Designing a nanobody against glycine cleavage system H protein

Our target is the H protein of the glycine cleavage system from Flavobacteriaceae, a small carrier that shuttles reaction intermediates on a lipoyl group. Here is its sequence: MLQVPKNRYYTKDHLWLQKIGIYDFYVGITDFGQKELGTIDLIELTPKKKLLKEGTSWGVVYGINNILNLMTPFDCVILERNEELQKHITYINTAPYKYWFAILSSKIETASLLTYQEYKELTQ

The binder is a nanobody, which starts out as: QVKLEESGGGLVQAGGSLRLSCAASERSEDALYDAWFRQAPGAEREFVAVIGWLPGRTYYADSVKGRFTISRDNAKVTVYLQMNNLKREDTAVYFCAVLPSVGFVKDPNNYKYWGQGTQVTVSS

Predicted structure:
Amino acid sequence: MLQVPKNRYYTKDHLWLQKIGIYDFYVGITDFGQKELGTIDLIELTPKKKLLKEGTSWGVVYGINNILNLMTPFDCVILERNEELQKHITYINTAPYKYWFAILSSKIETASLLTYQEYKELTQ
Amino acid sequence: QVKLEESGGGLVQAGGSLRLSCAASERSEDALYDAWFRQAPGAEREFVAVIGWLPGRTYYADSVKGRFTISRDNAKVTVYLQMNNLKREDTAVYFCAVLPSVGFVKDPNNYKYWGQGTQVTVSS
Repeated sequence: MLQVPKNRYYTKDHLWLQKIGIYDFYVGITDFGQKELGTIDLIELTPKKKLLKEGTSWGVVYGINNILNLMTPFDCVILERNEELQKHITYINTAPYKYWFAILSSKIETASLLTYQEYKELTQ
Repeated sequence: QVKLEESGGGLVQAGGSLRLSCAASERSEDALYDAWFRQAPGAEREFVAVIGWLPGRTYYADSVKGRFTISRDNAKVTVYLQMNNLKREDTAVYFCAVLPSVGFVKDPNNYKYWGQGTQVTVSS
């Protein structure tokens, strides 16, 4: 059974976002995303402090079954990348909602993101 | 932008083989994946195979594993699909596609550049 926590926002491209400040969000990949990838063996993320436009790539996740290109969900800046992620890459498979990839900053309204219910309907 | 031309389709008896080719007009900096999809009449496009820049990263649909092989000749900027032991259910228009815009490389809705398609018909 796929996990879709109620206390997060989602995108069609299998990101979860958790608000942690006025403009700041943790971002990672969903349980659906890690299952479609299979065992993850490499993650490449764009450098921090780069201004990103909505719809552009900010990273790539390589799994044994699939490859996920990470879409910038809205105009934003990457404030931080999770530098420990590569050291513990398989934890993304077991606990995808604990292991964030980056912190994004944007003035976006959260109403433009998917709720957990909308994302459940998309993936189930 | 990138222009893709498929060739090698045709009529073949069940159990036979065909080799499809997809020539690209150029290799862009962001073109990380080359893929084959197919579409039978009345059906949606379905994933067949994908190859990344790293030669060892190939992925196949379950229905074609062990029968189809994707390969690339970087000098010719050409991607191939070797199709062996063909079955009637392999009858479809085959499309090559390059550079997923977002999301999973197996999802056809994520691809921006497509060839015109080449018909493969497998007779009994």

The site lies largely on strands of the target, including D41, E44, Y62 and I67 through N69, with neighbouring loops and helical residues such as E36. Numbering runs sequentially along each chain, with no antibody scheme. All structures and binding outcomes here come from computation on predicted interfaces, and none is measured. Each trial alters the running best, initially the starting design, and is compared with it.

We begin in the binder's CDR3 loop with V105I. The valine rests against target I67, and their backbones share a hydrogen bond. Predicted binding is weaker, so valine stays. The variant has no reliable pose to inspect, but there may be little room for an extra carbon.

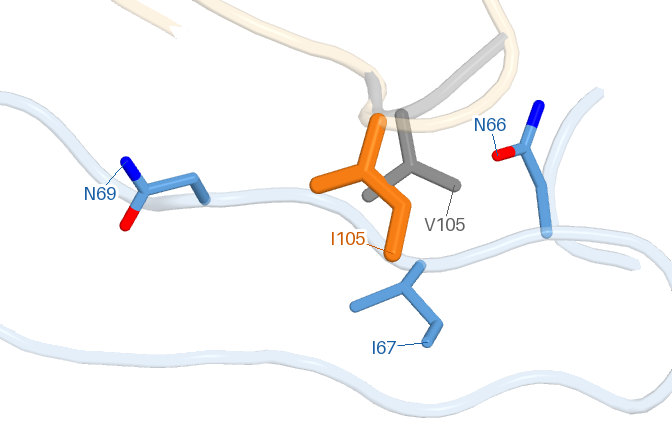
Binder change V105I near target N66, I67 and N69, with the old side chain gray, the new one orange and target residues blue. Dashes in these pictures mark polar contacts in a single prediction; the description keeps to bonds found in a majority of the models.

Next comes G103V/F104Y/V105D/K106L. Binder G103 and V105 pair with the backbone of target N69 and I67, F104 sits among target residues including H14, F32 and L68, and K106 hydrogen-bonds to the backbone of target N65. The combination is predicted to weaken binding greatly, and no trustworthy pose emerges. It may disrupt the backbone pairing, though we cannot blame any one change.

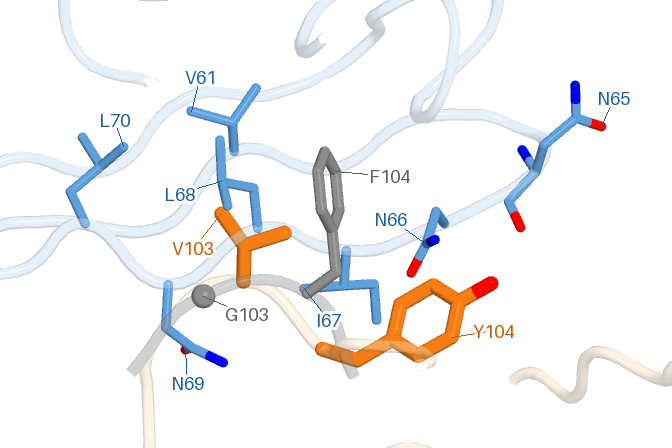
Binder changes G103V/F104Y, laid onto the earlier design's pose, beside target N65 through L70.

F104H alters only the binder phenylalanine, which touches target H14, F32, G33, E36, L37, N66 and L68. Predicted binding is much weaker. The variant cannot be placed with confidence, but histidine is more polar and plausibly suits this partly hydrophobic pocket poorly.

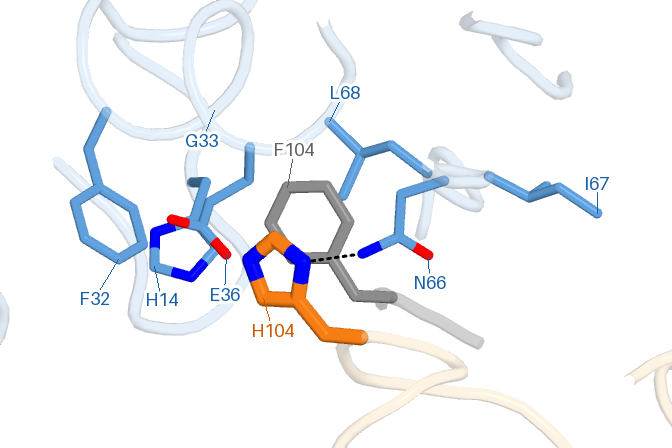
Binder change F104H among target H14, F32, E36 and L68.

Over in CDR2, L54R replaces a binder leucine that has no consistent contact with the target. Predicted binding is stronger, and L54R is carried forward. The arginine lies against target L42 and forms a salt bridge with target E44. That charge pairing probably explains the gain, which comes even as binder F104 loses touch with target F32.

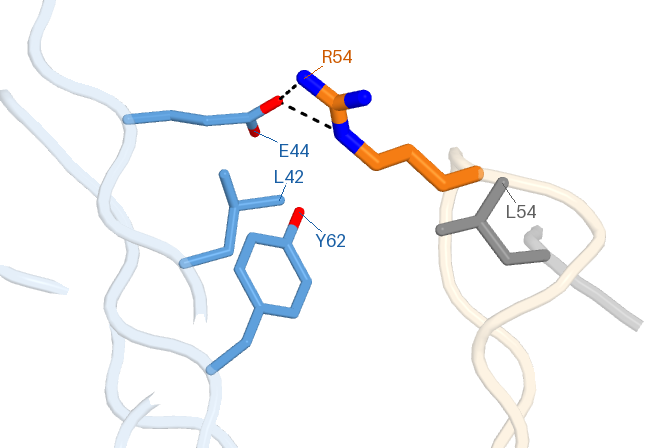
Binder change L54R near target L42, E44 and Y62.

Now consider G103Q, at the binder glycine whose backbone bonds to that of target N69. This is predicted to weaken binding sharply, leaving no dependable pose. Glycine fits tight spaces and adopts backbone angles that other residues resist, and either property could matter here.

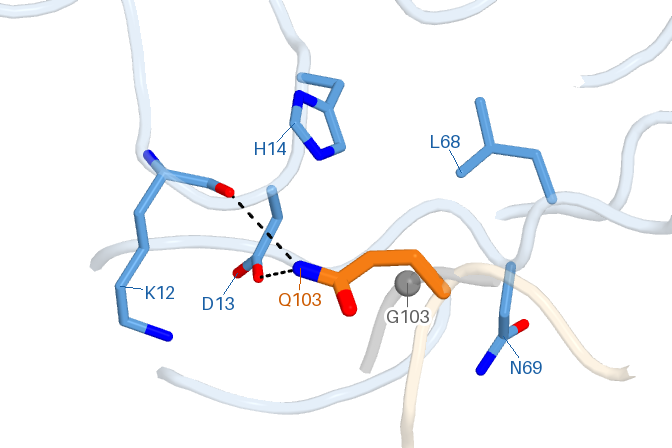
Binder change G103Q near target D13, H14, L68 and N69.

Y33M/R57F spans CDR1 and CDR2. Binder Y33 touches target V60 and I67 and hydrogen-bonds to N69, while binder R57 forms a salt bridge with target D41 and lies against L42 and Y62. Predicted binding is weaker. The methionine only grazes the target, and the phenylalanine keeps just Y62. Lost packing and lost polar bonds could both contribute.

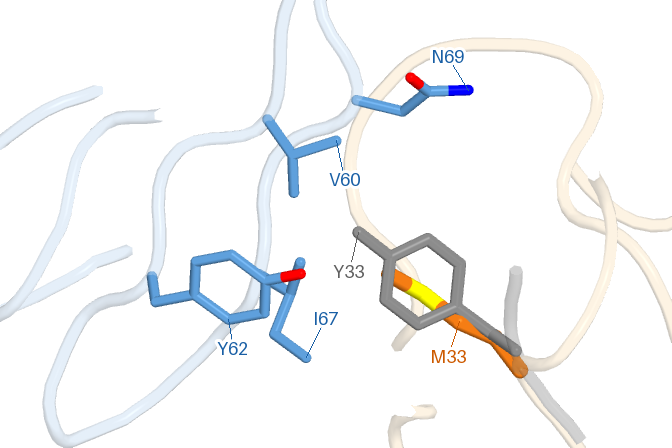
Binder change Y33M beside target V60, Y62, I67 and N69.

With G52A/S101G, we change binder G52, which has no stable target contact, and S101, which brushes target M71. Predicted binding is much stronger, and both changes join the running best. The new residues only skim target I67 and N69, respectively. Elsewhere, binder V102 now meets target S57, and the backbone of binder V105 bonds to target N66. Perhaps the loops settle more favourably, but the share of each change is unknown.

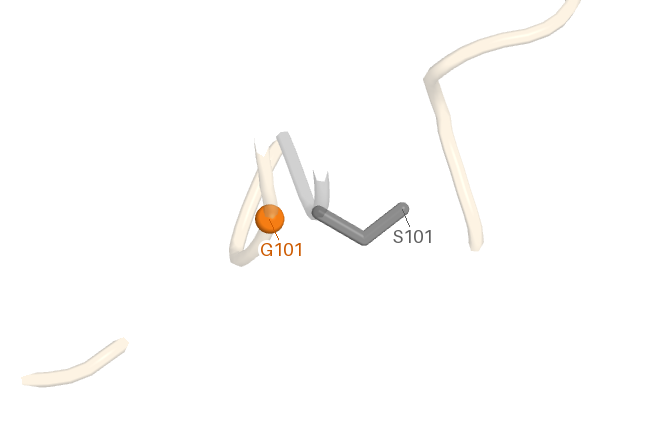
Binder change S101G, with no target residue close enough to be drawn.

The next trial is Y33W/G101N. Binder Y33 now rests on target I67 and N69, hydrogen-bonding to the latter, and binder G101 lightly touches N69. The pair is predicted to weaken binding substantially. Tryptophan covers target V60, I67 and N69 without the hydrogen bond, and the asparagine just reaches target M71. Binder G103 and V105 also lose hydrogen bonds, suggesting that the added bulk shifts CDR3.

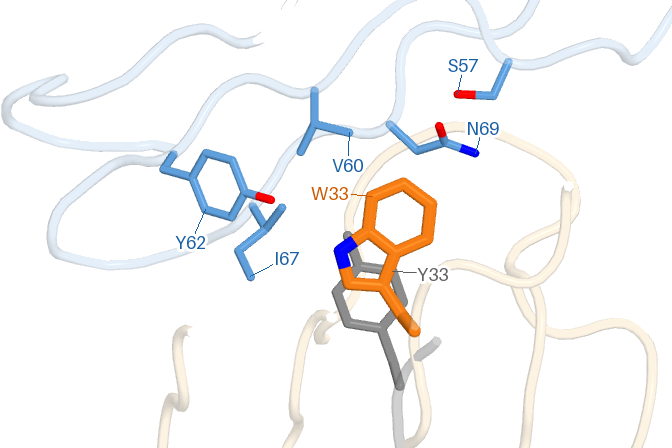
Binder change Y33W near target V60, Y62, I67 and N69.

In W53L/P55T/P100K/F104L, binder W53 and P100 have no lasting target contacts, P55 leans on target Y62, and F104 occupies the pocket by target H14. Together they are predicted to strengthen binding, so all four are kept. T55 still meets Y62, and L104 retains target H14, E36, N66 and L68 while giving up G33 and L37. L53 and K100 make no regular contact. The salt bridge from binder R54 to target E44, which had lapsed, returns and may help, though no single change can take the credit.

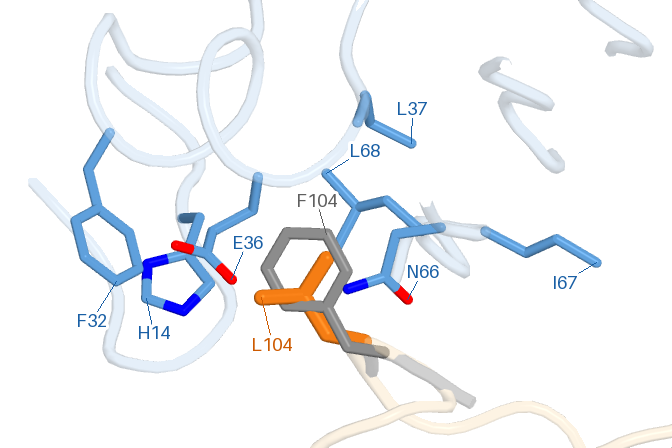
Binder change F104L among target H14, E36, N66 and L68.

Y33V/L104F replaces the binder tyrosine on target I67 and N69, along with the leucine in that pocket. Predicted binding is weaker. Phenylalanine regains target G33 and L37, but valine scarcely reaches I67, and binder G103 and V105 lose hydrogen bonds. New contacts from binder L32 and G101 apparently fail to compensate.

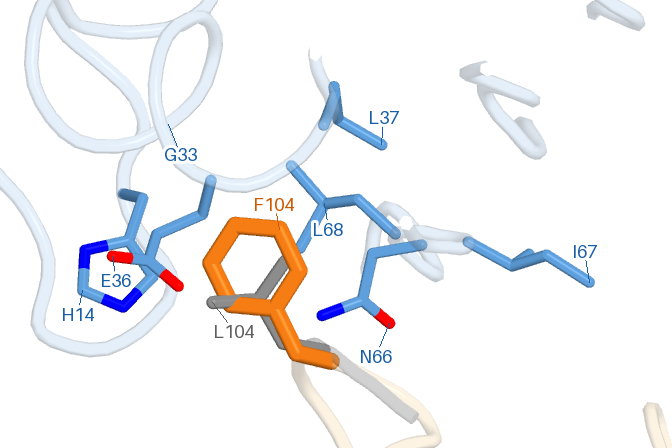
Binder change L104F among target H14, G33, E36, L37 and L68.

Now take L53K/R54S/G101P/N110S. Binder L53 has no steady partner, R54 pairs with target E44, G101 skims target S57, N69 and M71, and N110 brushes target D13. Predicted binding is far weaker. The salt bridge disappears, proline presses against M71, and neither K53 nor S110 engages the target. The lost charge pair and a stiffer CDR3 are both plausible causes.

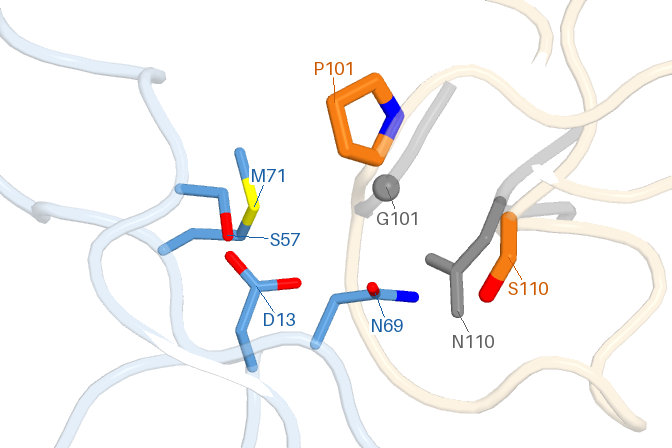
Binder changes G101P/N110S near target D13, S57, N69 and M71.

Y33F/V102G removes the binder hydroxyl at position 33, where tyrosine bonds to target N69, and the valine side chain resting on target M71. Predicted binding is essentially unchanged, and the running best stands. F33 lies against target V60, I67 and N69 without a hydrogen bond, and G102 makes only glancing contact. Binder G103 loses a bond to N69, but binder G101 gains one and T55 bonds to target Y62, so gains may balance losses.

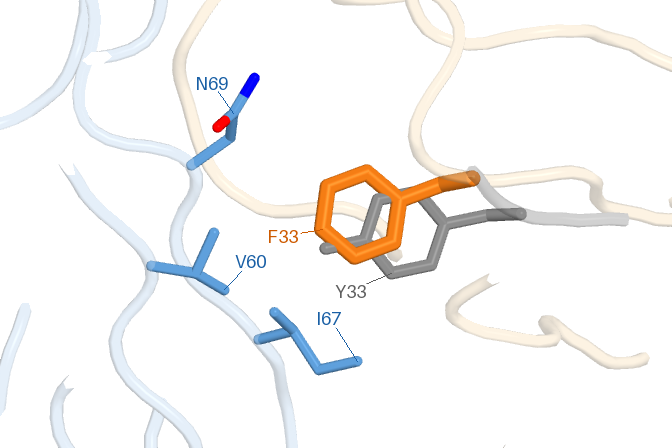
Binder change Y33F beside target V60, I67 and N69.

In R54Y/T55V/L104N/K106R, binder R54 pairs with target E44, T55 touches target Y62, L104 sits in the pocket, and K106 hydrogen-bonds to target N65 and N66. The set is predicted to weaken binding severely, and its pose is uncertain. A polar residue at 104 recalls the histidine trial, though removing the charge at 54 could matter too.

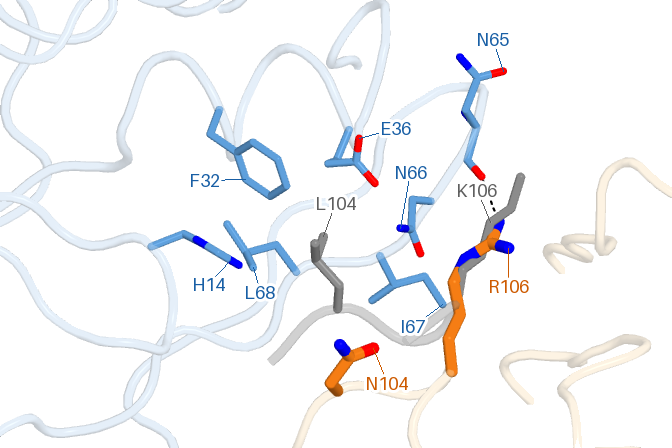
Binder changes L104N/K106R near target H14, E36, N65, N66 and L68.

Next is R57L/Y59L/G101T/V105T. Binder R57 pairs with target D41, and Y59 bonds to the backbone of target G63 while lying along I64 through I67. Binder G101 makes only light contact, and V105 holds target N66 and I67. Predicted binding is much weaker. T105 keeps the valine's contacts and adds a bond to N66, but the leucines lose the D41 and G63 interactions, and T101 has no stable contact. Those CDR2 losses are a likely part of the cost.

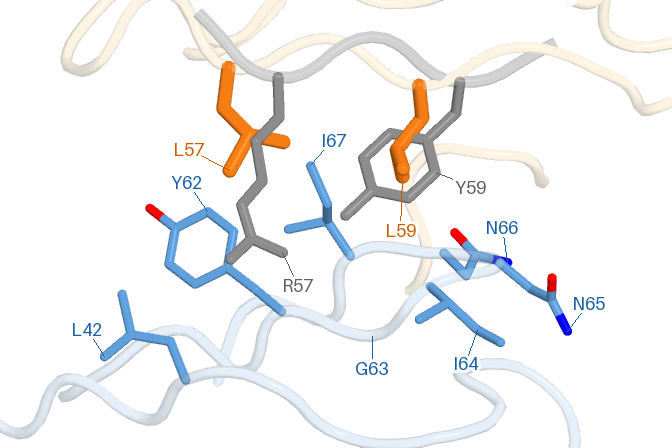
Binder changes R57L/Y59L near target L42 and Y62 through I67.

Then we have Y33F alone, at the binder tyrosine that touches target I67 and bonds to N69. Predicted binding is far weaker. The ring meets target V60, I67 and N69, but its hydrogen bond is gone, and binder G103 and V105 lose bonds too, despite some new CDR2 contacts. So the hydroxyl seems important when binder position 102 is valine. Earlier, V102G apparently offset its removal, perhaps by letting the G101 backbone reach N69.

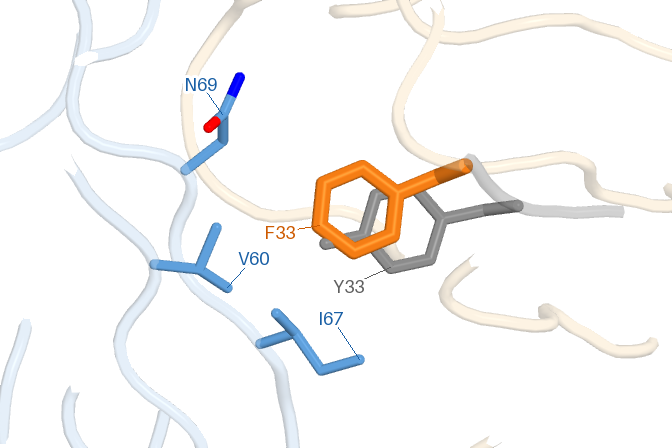
Binder change Y33F with target V60, I67 and N69.

The overall best design carries G52A/W53L/L54R/P55T/P100K/S101G/F104L. Its predicted binding is much stronger than that of the start, and its interface is modelled with confidence. Its sequence is: QVKLEESGGGLVQAGGSLRLSCAASERSEDALYDAWFRQAPGAEREFVAVIALRTGRTYYADSVKGRFTISRDNAKVTVYLQMNNLKREDTAVYFCAVLKGVGLVKDPNNYKYWGQGTQVTVSS

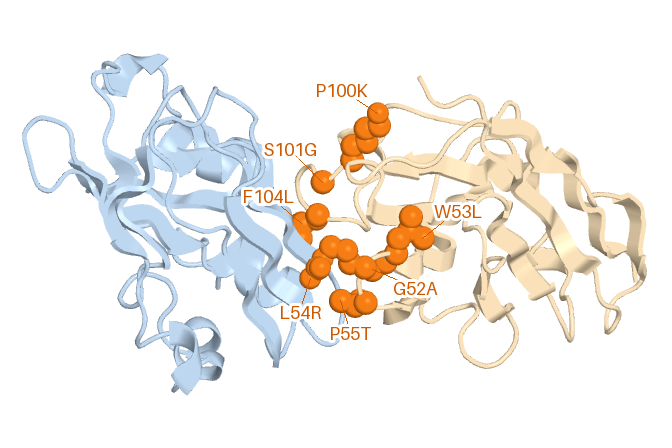
The whole final complex, with the target pale blue, the binder pale orange and side chains that differ from the start as orange spheres.

So what does this target want? The predictions favor a CDR3 that pairs backbone to backbone with target I67 and N69, using glycine at binder position 103 and valine at 105. Between them, a nonpolar leucine or phenylalanine at 104 occupies the pocket by target H14 and L68, while binder K106 holds target N65 and N66. Around that core, they favor binder arginines at 54 and 57 facing target E44 and D41, and tyrosines at 33 and 59 that combine packing with hydrogen bonds. Small residues, alanine at binder 52 and glycine at 101, are favored as a pair.

On the binder, the predictions argue against a side chain at 103, a polar residue at 104, extra bulk at 105, removing either arginine's charge, and dropping the hydroxyl at 33 without compensation. The advice for positions 52, 57, 59, 101 and 106 is less certain, because they only ever change alongside others.